The target was a mobile element protein from Desulfovibrionaceae, or possibly one domain of it. Its site was mostly helical, mixing hydrophobic side chains with lysines and glutamates.

Target sequence: MSKRRKFSAEFKAKVALEALTGELTLTELASKYDVHPTMIAGWKRQAKEGMVASFSGKAASVKKDSEAEIRELHAKIGQLTVEKDFLERAFAKR

Starting minibinder, 65 residues: PSPEEALRRAQRAMRDIEELARRIAKRAADGDDDDDGVFFVVVKALLTVHIFRRTVRRLLREARS

Predicted structure:
């Protein structure tokens, strides 16, 4: 009997991201990562729903042992957003 | 700061975000914890980096013209 594959959150997120960008079709992603297209479609849908919740401030609960790192991650995302805005203005006004 | 310095700072921040996302996902996996919340956090982080890289690529292309 073939063993059921388990996928890490990192791997699922990477594949879902590529599905969201639309550069490759679900079928192409399935071939690239050797994952059934229906799995990828599910991950893509979950990512879209999770992003909506995150933007509305109703993020899903997270385990306590990751809270500090998640807080630091959000701080770094904020930092990146500031730098992005600066770069867009600087290059646009050249 | 100069645009070049701001770009370096942004690139470092992108690497930090990716590393933090990787550590968060690994810690959840070590706890045998396939938490949907961790998945969403990691996707948001990686998508943010992806979008920013596309923005940088566009800005550098425009600067060459």
């Amino acid at each position: 009997m073939s063993k059921r594959r388990k996928f890490s959150a990192e791997f699922k997120a990477k594949v879902a991201l590529e599905a969201l960008t639309g550069e490759l079709t679900l079928t192409e992603l399935a071939s690239k990562y050797d994952v059934h297209p229906t799995m990828i479609a599910g991950w893509k849908r979950q990512a879209k729903e999770g992003m909506v919740a995150s933007f509305s401030g109703k993020a899903a609960s997270v385990k306590k042992d990751s809270e500090a790192e998640i807080r630091e991650l959000h701080a770094k995302i904020g930092q990146l957003t500031v730098e992005k805005d600066f770069l867009e203005r600087a290059f646009a006004k050249r | 700061p100069s645009p070049e310095e701001a770009l370096r700072r942004a690139q470092r921040a992108m690497r930090d975000i990716e590393e933090l996302a990787r550590r968060i996902a690994k810690r959840a996996a070590d706890g045998d914890d396939d938490d949907d919340g961790v998945f969403f956090v990691v996707v948001k982080a990686l998508l943010t980096v992806h979008i920013f890289r596309r923005t940088v690529r566009r800005l550098l292309r425009e600067a060459r013209s």

All structures and binding effects described here were computed, not measured. Each variant was compared with the working design, the best so far, which at first had no reliably modelled position on the target.

Following the mutation of F to Y at position 39, in the binder's second helix, the predicted complex was about equally stable. Neither version could be placed with confidence, so contacts said nothing about the added hydroxyl. F39 stayed.

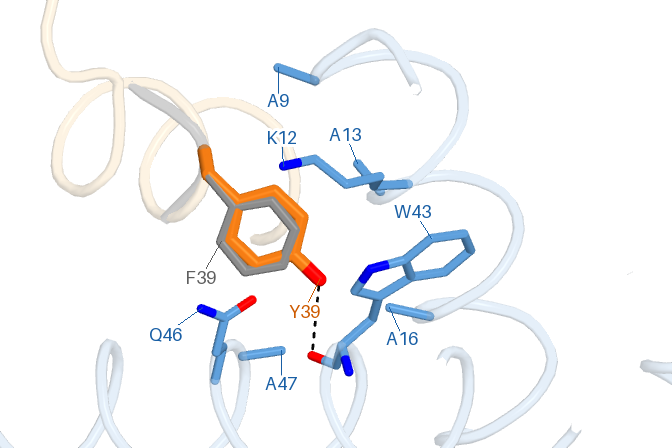
F to Y at position 39, with the old side chain gray, the new one orange and target residues, including K12, A13 and Q46, blue. Throughout, dashed lines are the polar contacts of just the one model drawn; the description keeps to bonds found in a majority of the models.

After F to N at position 40 and V to F at position 43, predicted affinity was higher. A defined pose appeared, with binder F43 against target A13, A16, L17, L20, A47 and M51, while binder N40 grazed target Q46 and G50. That hydrophobic patch plausibly suited an aromatic ring, although neither mutation was tested alone. Both entered the working design.

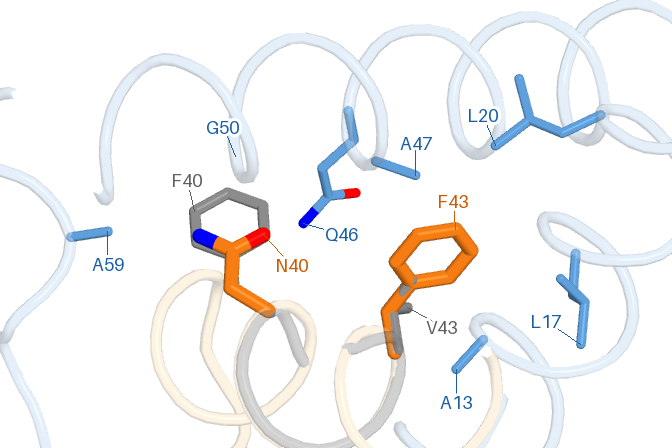
F to N at position 40 and V to F at position 43, with target L17, L20, Q46 and G50.

When N to H at position 40 was put into the binder, modelled affinity held. Histidine lay more fully against target Q46 and G50, and binder R23 and R27 reached target E69 and D65, respectively. The extra contacts brought no clear benefit, and N40 remained.

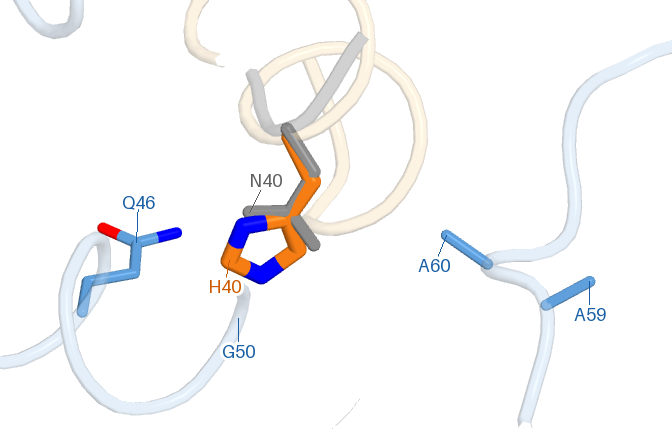
N to H at position 40, with target Q46 and G50.

Following F to R at position 39 and F to H at position 43, the predicted complex was far less stable. Binder F39 had rested on target K12, A13, A16, Q46 and A47, adjoining the patch under binder F43. With both replaced, the pose became uncertain, probably because charged or polar groups are costly to bury. Both phenylalanines stayed.

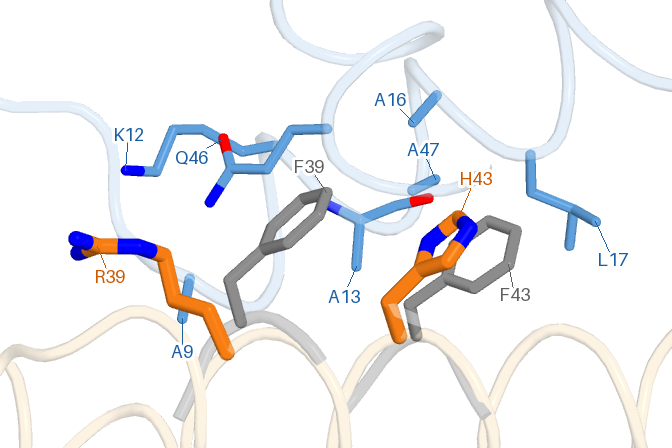
F to R at position 39 and F to H at position 43, overlaid on the earlier pose, with target A13, L17 and A47.

After D to P at position 36, in the second helix, computed affinity was about the same. Aspartate's hydrogen bond to target Q46 gave way to a glancing contact. Other contacts came and went, and a new salt bridge from binder D34 to target K12 may have compensated. D36 was retained.

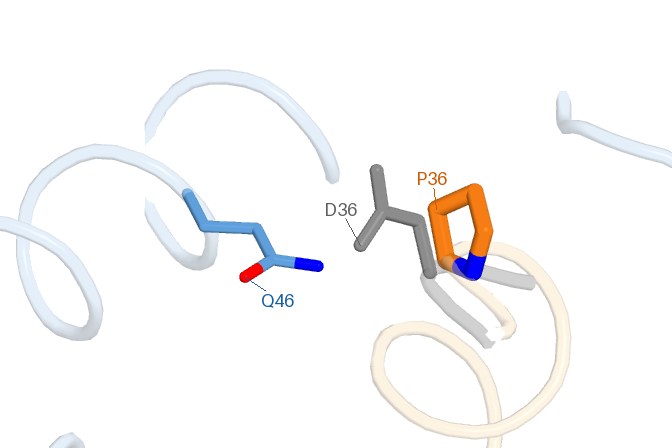
D to P at position 36, with target Q46.

When A to M at position 45 went into the same helix, predicted affinity fell. Alanine had sat against target L73, whereas methionine left no dependable pose, suggesting too little room for a long side chain. The variant was dropped.

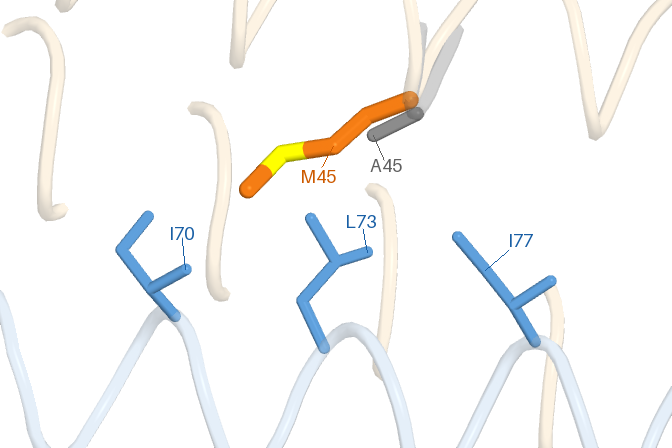
A to M at position 45, with target I70, L73 and I77.

Following G to E at position 37 and V to Y at position 38, the modelled complex was less stable. Glutamate, like glycine, only brushed the target loop around S61 and V62. Valine had touched target A9, while tyrosine lay on target V62 and S66, hydrogen bonding to S66 and the K63 backbone. These contacts did not readily explain the decline, and neither mutation was kept.

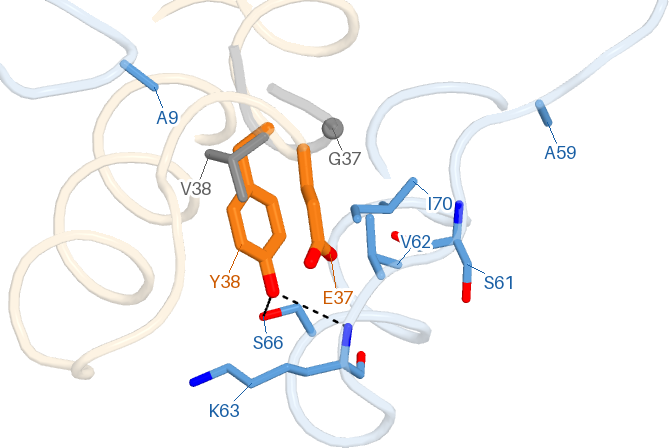
G to E at position 37 and V to Y at position 38, with target A9, V62, K63 and S66.

After N to Y at position 40 and H to R at position 50, expected affinity was lower. Tyrosine leaned on target Q46 and G50, and arginine kept histidine's contacts with target L17 and T21. A full charge beside leucine may have been unfavorable, but the tyrosine could also have been responsible. Both were discarded.

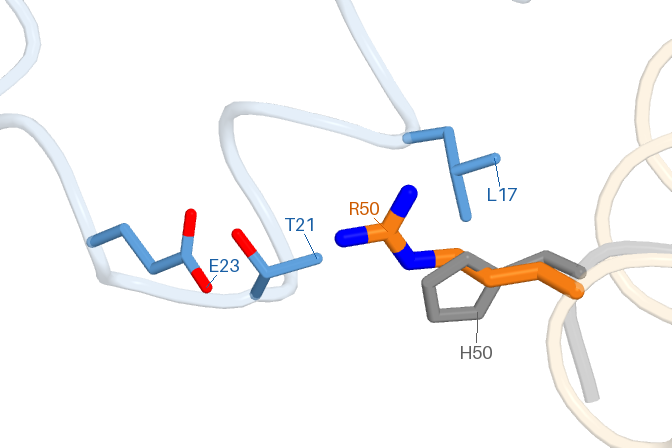
H to R at position 50, with target L17, T21 and E23.

When D to L at position 34 was put into the binder's connecting loop, predicted affinity fell sharply. Aspartate had only skimmed target F7, S8 and A9, yet the variant could not be placed reliably. Such light contacts explained little, though aspartate may have supported the loop's shape. D34 stayed.

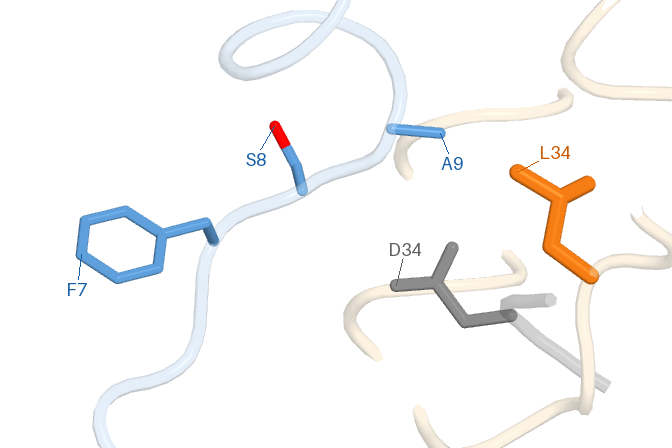
D to L at position 34, overlaid on the earlier pose, with target F7, S8 and A9.

Following F to V at position 39 and N to V at position 40, the computed complex was about as stable as before. Binder V39 met target A9, K12 and Q46, and binder V40 met target G50. In this pairing, a smaller hydrophobic residue apparently could stand in for the ring at 39. The working design was unchanged.

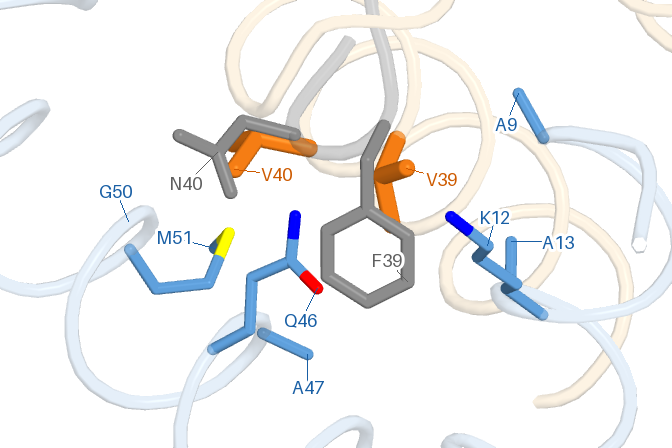
F to V at position 39 and N to V at position 40, with target A9, K12, Q46 and G50.

After A to L at position 25, in the first helix, predicted affinity was much lower. Alanine had lightly touched target A9 and E10, and leucine left no convincing pose. As at binder position 45, added bulk may have crowded a tight space. Alanine remained.

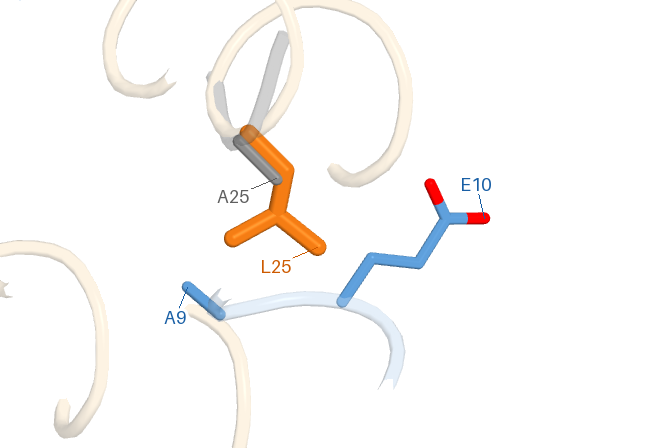
A to L at position 25, with target A9 and E10.

When A to L at position 13 went into the first helix, modelled affinity rose. Alanine had reached only target L80, but leucine spanned target K76, Q79 and L80. Binder L20 also gained contact with target K76, and binder R27 with target D65. Lysine and glutamine have nonpolar stems, which probably joined target L80 in offering leucine a hydrophobic surface. This became the working design.

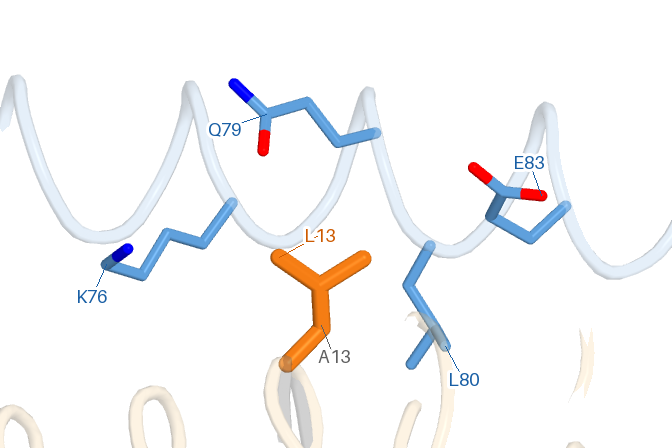
A to L at position 13, with target K76, Q79 and L80.

Following P to V at position 1 and V to I at position 42, the predicted complex was less stable. The binder's first residue still only grazed target F86. In the second helix, isoleucine extended valine's contact with target A13 to target A9 and E10. Crowding was possible, but the two effects could not be separated. Neither mutation was carried forward.

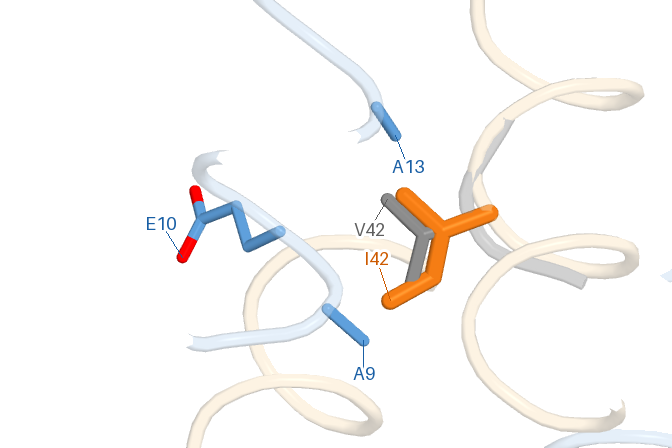
V to I at position 42, with target A9, E10 and A13.

After F to H at position 39 and L to V at position 60, computed affinity was far lower. Binder F39 had covered target K12, A13, Q46 and A47, while binder L60 had just reached target F91. The variant lacked a trustworthy pose. Polarity at 39 was a plausible cause, consistent with the arginine and valine variants, though shortening L60 might have disturbed the binder's fold. Both were rejected.

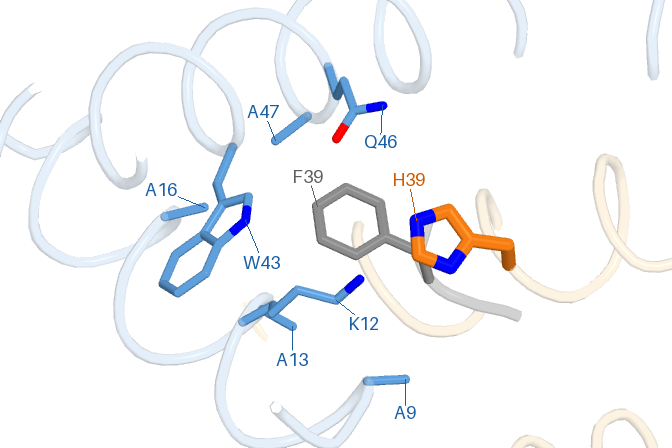
F to H at position 39, with target K12, A13, Q46 and A47.

When M to A at position 14 and I to L at position 51 were introduced, one in each helix, predicted affinity rose. Alanine kept only a trace of methionine's contact with target L80, and leucine brushed target K84 where isoleucine had no consistent partner. Binder P3 gained target A90 and F91, and binder L7 replaced binder A6 against target L87. Binder R9 lost its contact with target E83, and binder D16 its salt bridge to target K76. The first helix may have settled into better hydrophobic packing. Both mutations were kept.

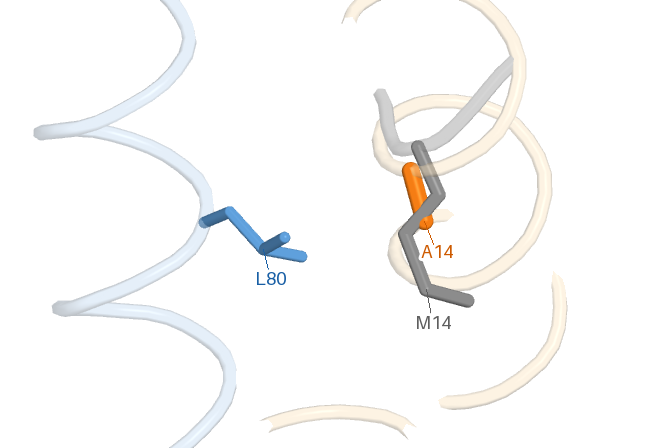
M to A at position 14, with target L80.

Following G to P at position 37 and E to R at position 62, at opposite ends of the second helix, the modelled complex was about equally stable. Proline rested on target A60 and V62, where glycine had merely skimmed V62, and binder position 62 made no lasting target contact either way. Neither was adopted.

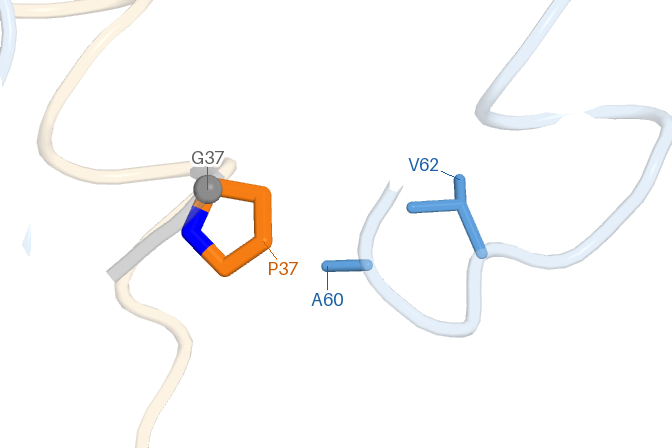
G to P at position 37, with target A60 and V62.

The best design overall thus carried L13, A14, N40, F43 and L51. It had a confidently modelled interface and was predicted to bind far better than the start.

Final sequence: PSPEEALRRAQRLARDIEELARRIAKRAADGDDDDDGVFNVVFKALLTVHLFRRTVRRLLREARS

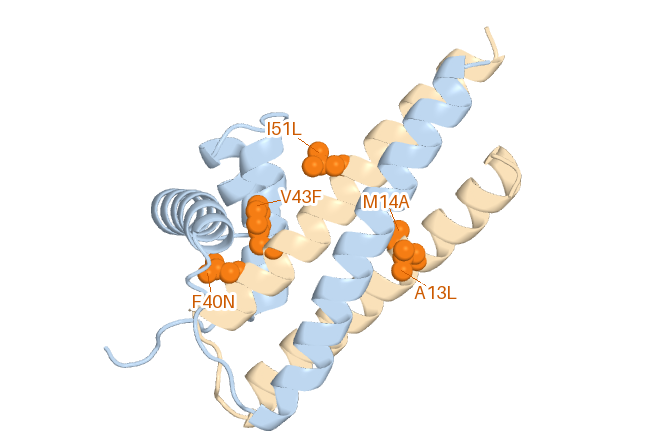
The final complex, with the target pale blue, the binder pale orange and side chains differing from the start as orange spheres.

The predictions favored a binder that covered two hydrophobic surfaces. On one, binder F43 occupied the patch around target L17, L20 and M51, beside a nonpolar residue at binder position 39. On the other, binder L13, I17, L20 and I24 followed the target helix from E69 to L80, with binder P3, L7 and L59 continuing toward target L87 and F91. Salt bridges, never directly tested, joined binder R22 to target E10, binder R23 and R27 to target E69, and binder R58 to target E88.

Within the binder, the predictions also favored alanine at 25 and 45, aspartate at 34, and A14 paired with L51. They argued against bulk at 25 or 45, leucine at 34 and, on evidence from paired mutations only, strongly polar or charged replacements at 39 and 43. Extra contacts alone did not ensure better predicted binding.